The target was a BlaI/MecI/CopY family transcriptional regulator from Alphaproteobacteria. The binding site lay in its C-terminal portion, across several helices and an intervening loop.

Target sequence: MLNKLPPRERQIVDLLYQRSDLSVAEICESLPDQPTGGAVRTMLKRLEDKGCVTRSESDRGFVYSPAVADTVARKTALTDVVKTFFNGSPASAASALLGMSDRLETKELDALEQMIAEARRAKGGQA

Starting design, a helical minibinder of 87 residues: SSSEEVREAARRVAEFAGSFGPPISELGYYMIALMVAMVVEEYGLSEEEIEELLREVREFLRRRLPEEDVEEIMELIREAVEAALSQ

All structures and binding effects described here were predicted by computation, and none was measured in a laboratory. Each trial made swaps in the working design, the best binder up to that point.

## Trial 1: M31N and L34M

In binder helix 2, M31 lay against target E108, L112 and M115, and L34 against target V82, F85 and M115. Predicted affinity decreased, and the starting design was retained. The variant could not be placed reliably. Polar asparagine may have suited this largely hydrophobic surface poorly, although either swap could have been responsible.

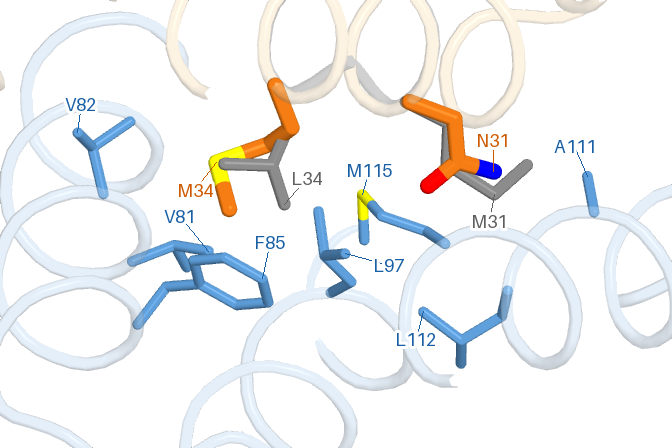
M31N and L34M near target V82, F85, L112 and M115, with old side chains gray, new ones orange and target residues blue. Dashes in these pictures mark polar contacts in a single prediction; only those that persist from model to model count as bonds in the text.

## Trial 2: Y30F and A83V

Binder Y30 touched target R74, L78, L97 and M100 and hydrogen-bonded to the R74 backbone; A83, in helix 4, touched target T79 and V82. The pair was predicted to stabilize the complex and was carried forward. F30 lost the hydrogen bond but added target A77, while V83 also reached target K83. Broader nonpolar contact plausibly contributed.

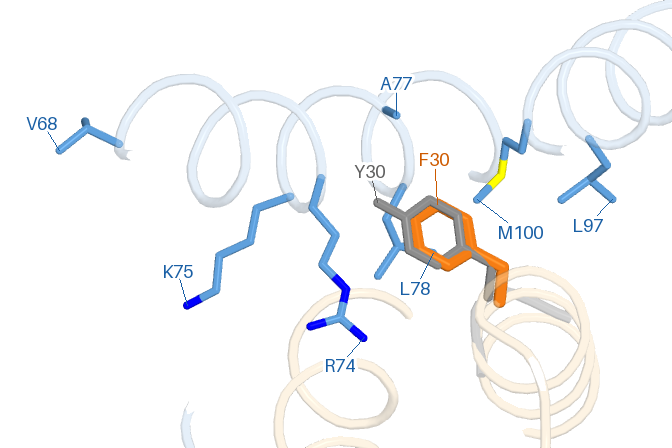
Y30F among target R74, A77, L78, L97 and M100.

## Trial 3: F30Y and L34I

Binder F30 sat among target R74, A77, L78, L97 and M100, and L34 met target V82, F85 and M115. These swaps were predicted to be harmless but offered no gain, and were not kept. Tyrosine restored the backbone hydrogen bond, and isoleucine traded target V82 for L97. Both positions apparently tolerated close relatives, unless opposing effects cancelled.

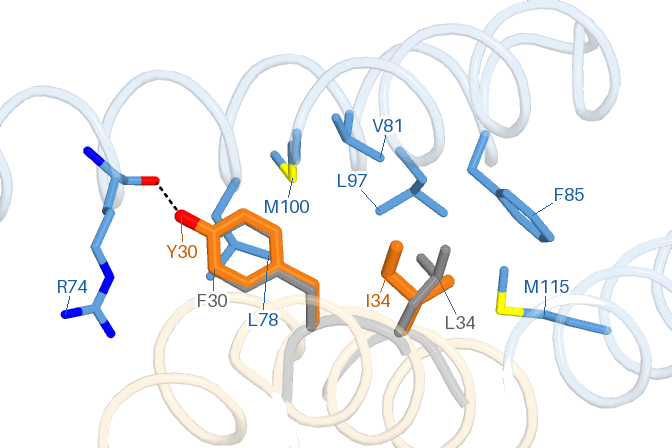
F30Y and L34I beside target R74, L78, F85, L97 and M115.

## Trial 4: E67R and E79Y

Both swaps fell in binder helix 4, where E67 had no consistent target contact and E79 touched target L78. Predicted affinity increased, and both joined the working design. Y79 rested against target K75 and hydrogen-bonded to target T79, whereas R67 made no lasting contact. The tyrosine was the likelier contributor, though it was not tested alone.

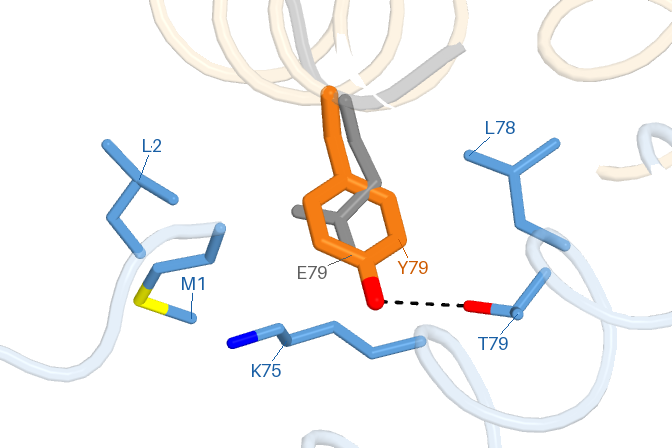
E79Y near target K75, L78 and T79.

## Trial 5: L34E, E72D and L76A

Binder L34 occupied the target's V82, F85 and M115 patch, E72 formed a salt bridge with target R74, and L76 touched target R74 and L78. The combination was expected to reduce affinity sharply and was discarded. No dependable binding mode emerged. Burying a charge at position 34 and shortening two contacting side chains could each have been costly.

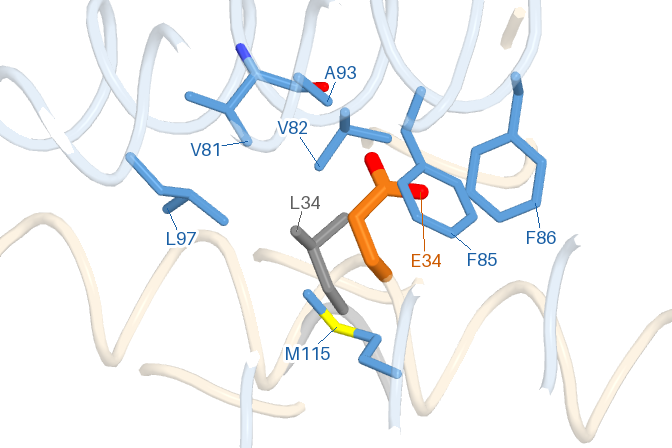
L34E near target V82, F85 and M115, with the variant laid onto the earlier design's pose.

## Trial 6: E75K and Y79R

Binder E75 had no persistent contact at this stage, while Y79 engaged target K75 and T79. A large predicted loss of affinity ruled the pair out. The variant's position on the target was uncertain. Two new positive charges near target K75 may have been repelled, on top of the loss of the tyrosine's contacts.

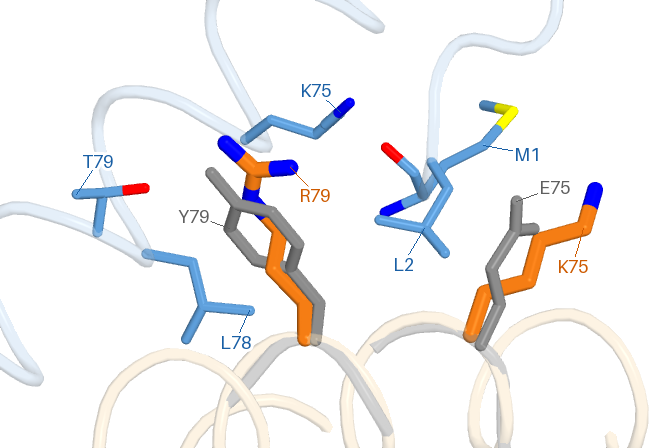
E75K and Y79R near target K75 and T79, with the variant laid onto the earlier design's pose.

## Trial 7: M31Y

Binder M31 was in contact with target E108 and L112. This single swap was predicted to destabilize the complex severely, so methionine stayed. The modelling found no convincing placement. A broad, rigid ring probably could not fit where the slender, flexible methionine had.

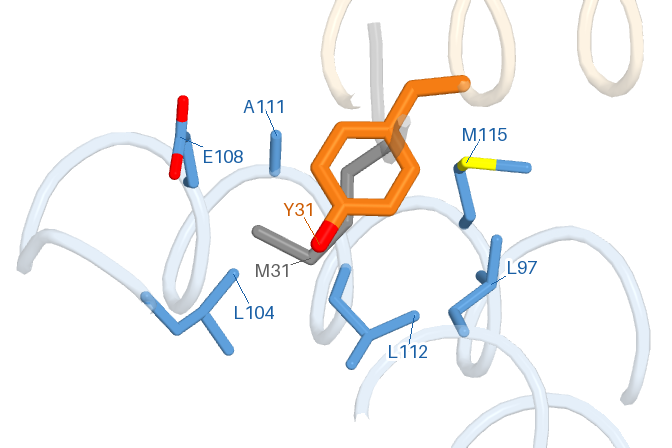
M31Y beside target E108, A111, L112 and M115.

## Trial 8: E26D and A80S

Binder E26, in helix 2, lay against target R74 and M100 and formed a salt bridge with R74; A80 touched target L78. The swaps were expected to hurt binding and were dropped. D26 kept the salt bridge but lost the packing, and S80 still met L78. Shorter reach, or a hydroxyl beside leucine, could explain the decline.

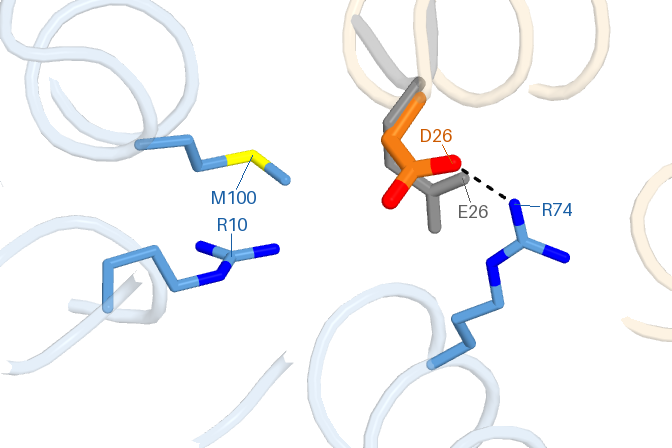
E26D near target R74 and M100.

## Trial 9: E26P

Binder E26, with its contacts to target R74 and M100, was next replaced alone. Proline was predicted to be harmful and was not adopted. It made no sustained target contact, which suggested that glutamate's charge and reach both mattered, though proline may also have constrained the backbone.

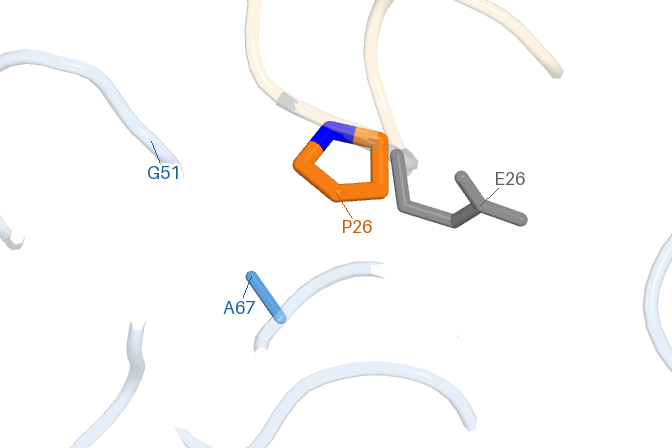
E26P with target G51 and A67, the old binder laid onto the new pose.

## Trial 10: L27R

Binder L27, in helix 2, touched target L97 and E108. Arginine was expected to enhance affinity and entered the working design. It formed a salt bridge with target E108, lay along M100 and L104, and hydrogen-bonded to S101 and to the backbone of L97, L98, S101 and R103. Its long, positively charged side chain probably satisfied backbone carbonyls around the target loop, which leucine could not do.

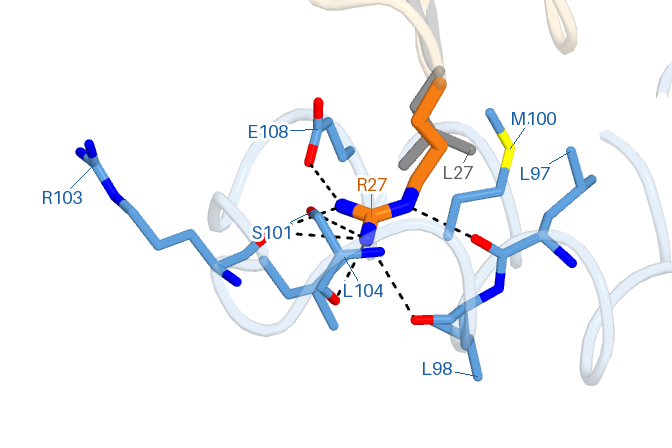
L27R among target L97, L98, M100, S101, R103, L104 and E108.

## Trial 11: I24F, M35Q and E68S

Binder I24, in a loop, and E68, in helix 4, lacked steady contacts, and M35 only grazed target M115 and E118. Together the swaps were predicted to be helpful, and all were kept. The new residues engaged the target no more than the old, leaving the gain unexplained by their contacts. Elsewhere, binder F20 reached target K107, binder S25 reached target D102, and R27 rearranged its hydrogen bonds.

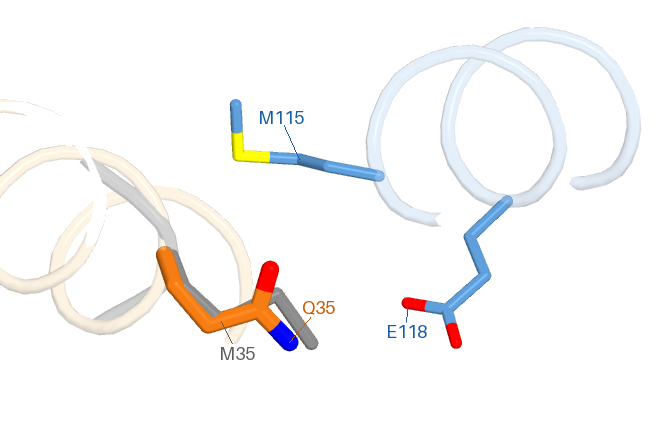
M35Q near target M115 and E118.

## Trial 12: R27L

Binder R27 now hydrogen-bonded to the backbone of target L97, M100, D102 and R103 and paired with target E108. With leucine restored, predicted affinity decreased greatly, and arginine was retained. L27 touched only target L97, and binder S25 and E26 lost contacts with the target loop. The arginine therefore appeared to anchor its neighbours as well.

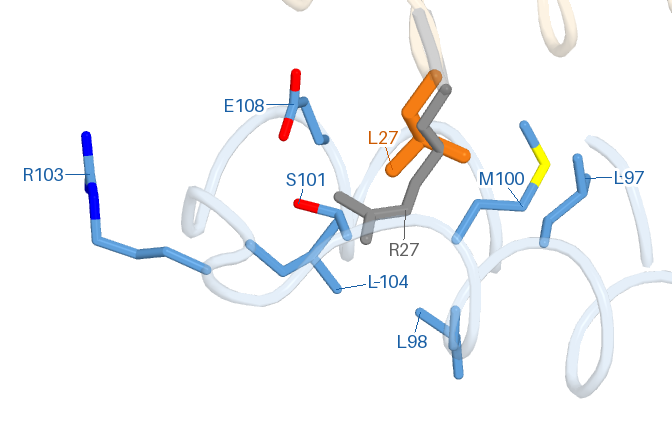
R27L among target L97, M100, R103, L104 and E108.

## Trial 13: G28D, Y29Q and L34A

Binder G28 and Y29 merely brushed target E108 and R74, respectively, while L34 contacted target V82, F85 and M115. The set was expected to hurt binding badly and was set aside. No credible arrangement of the complex was found. Alanine may have left a hydrophobic gap, and aspartate may have been repelled by target E108.

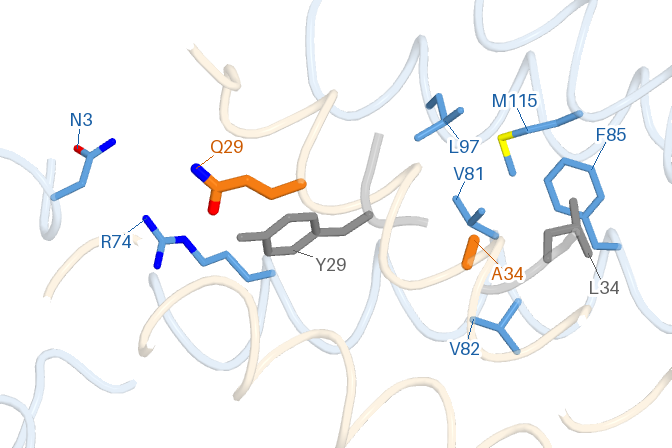
L34A and Y29Q near target R74, V82, F85 and M115.

## Trial 14: E26Y, A33P and E41D

In binder helix 2, E26 engaged target R74, M100 and D102, A33 touched target L78, and E41 touched target F86. These swaps were predicted to destabilize the complex strongly, and none was kept. Y26 rested on R74 and M100 but lost the salt bridge and a backbone hydrogen bond to D102. P33 and D41 kept their partners, although a mid-helix proline may have distorted the binder.

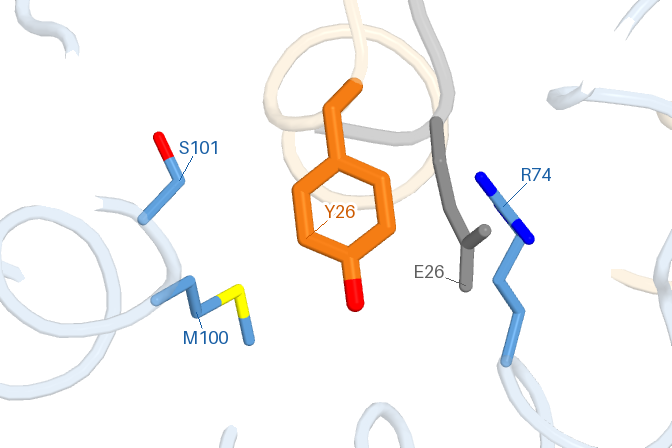
E26Y near target R74 and M100, with the old binder laid onto the new pose.

## Trial 15: F20I and L34N

Binder F20, in helix 1, covered target K107, E108 and A111, and L34 filled the target's V82, F85 and M115 patch. Predicted affinity fell steeply, leaving the working design unchanged. The variant had no trustworthy pose. An amide on a hydrophobic surface was a plausible cause, as was removal of the aromatic ring.

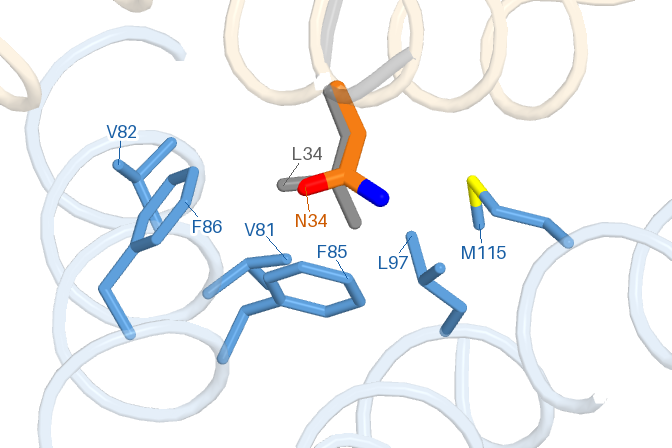
L34N near target V82, F85 and M115, with the variant laid onto the earlier design's pose.

## Trial 16: R12N

Binder R12, in helix 1, formed a salt bridge with target E118. Asparagine was expected to reduce affinity, so arginine remained. N12 hydrogen-bonded to E118, but binder E42 now lay close to that like charge, and some contacts with the target loop disappeared. A neutral amide evidently could not replace the positive charge.

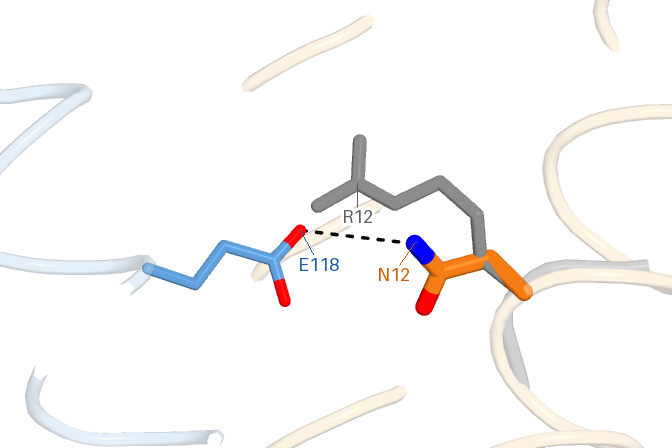
R12N beside target E118.

## The overall best design

The best design came from trial 11 and carried I24F, L27R, Y30F, M35Q, E67R, E68S, E79Y and A83V. Its predicted affinity was far higher than at the start, and its interface was modelled with confidence.

Final sequence: SSSEEVREAARRVAEFAGSFGPPFSERGYFMIALQVAMVVEEYGLSEEEIEELLREVREFLRRRLPRSDVEEIMELIRYAVEVALSQ

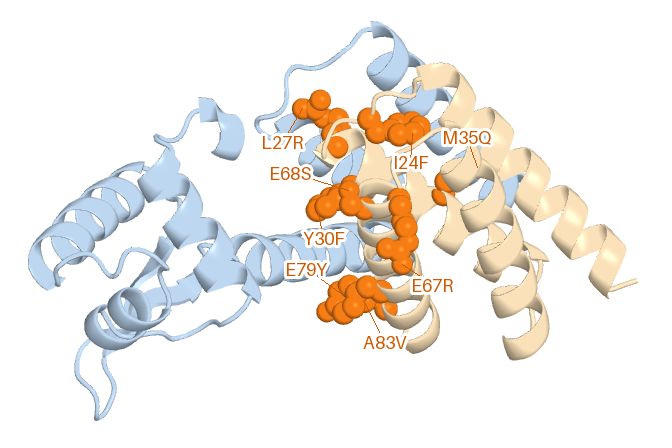
The final complex, with the target pale blue, the binder pale orange and side chains changed from the start as orange spheres.

## What the target wants from a binder

The predictions favored a hydrophobic centre on binder helix 2: an aromatic ring at position 30 against target L78, L97 and M100, methionine at 31 beside target L112, and leucine or perhaps isoleucine at 34 against target F85 and M115. Around it, they favored arginine at 27 for the target loop and E108, arginine at 12 for target E118, and glutamate at 26 for target R74. Binder Y79 and V83 extended the interface, although each arrived with another swap.

The predictions argued against tyrosine at binder position 31, proline at 26, and loss of either interface arginine. Less certainly, because swaps came together, they disfavored small, polar or charged residues at 34, proline at 33, and added positive charge facing target K75.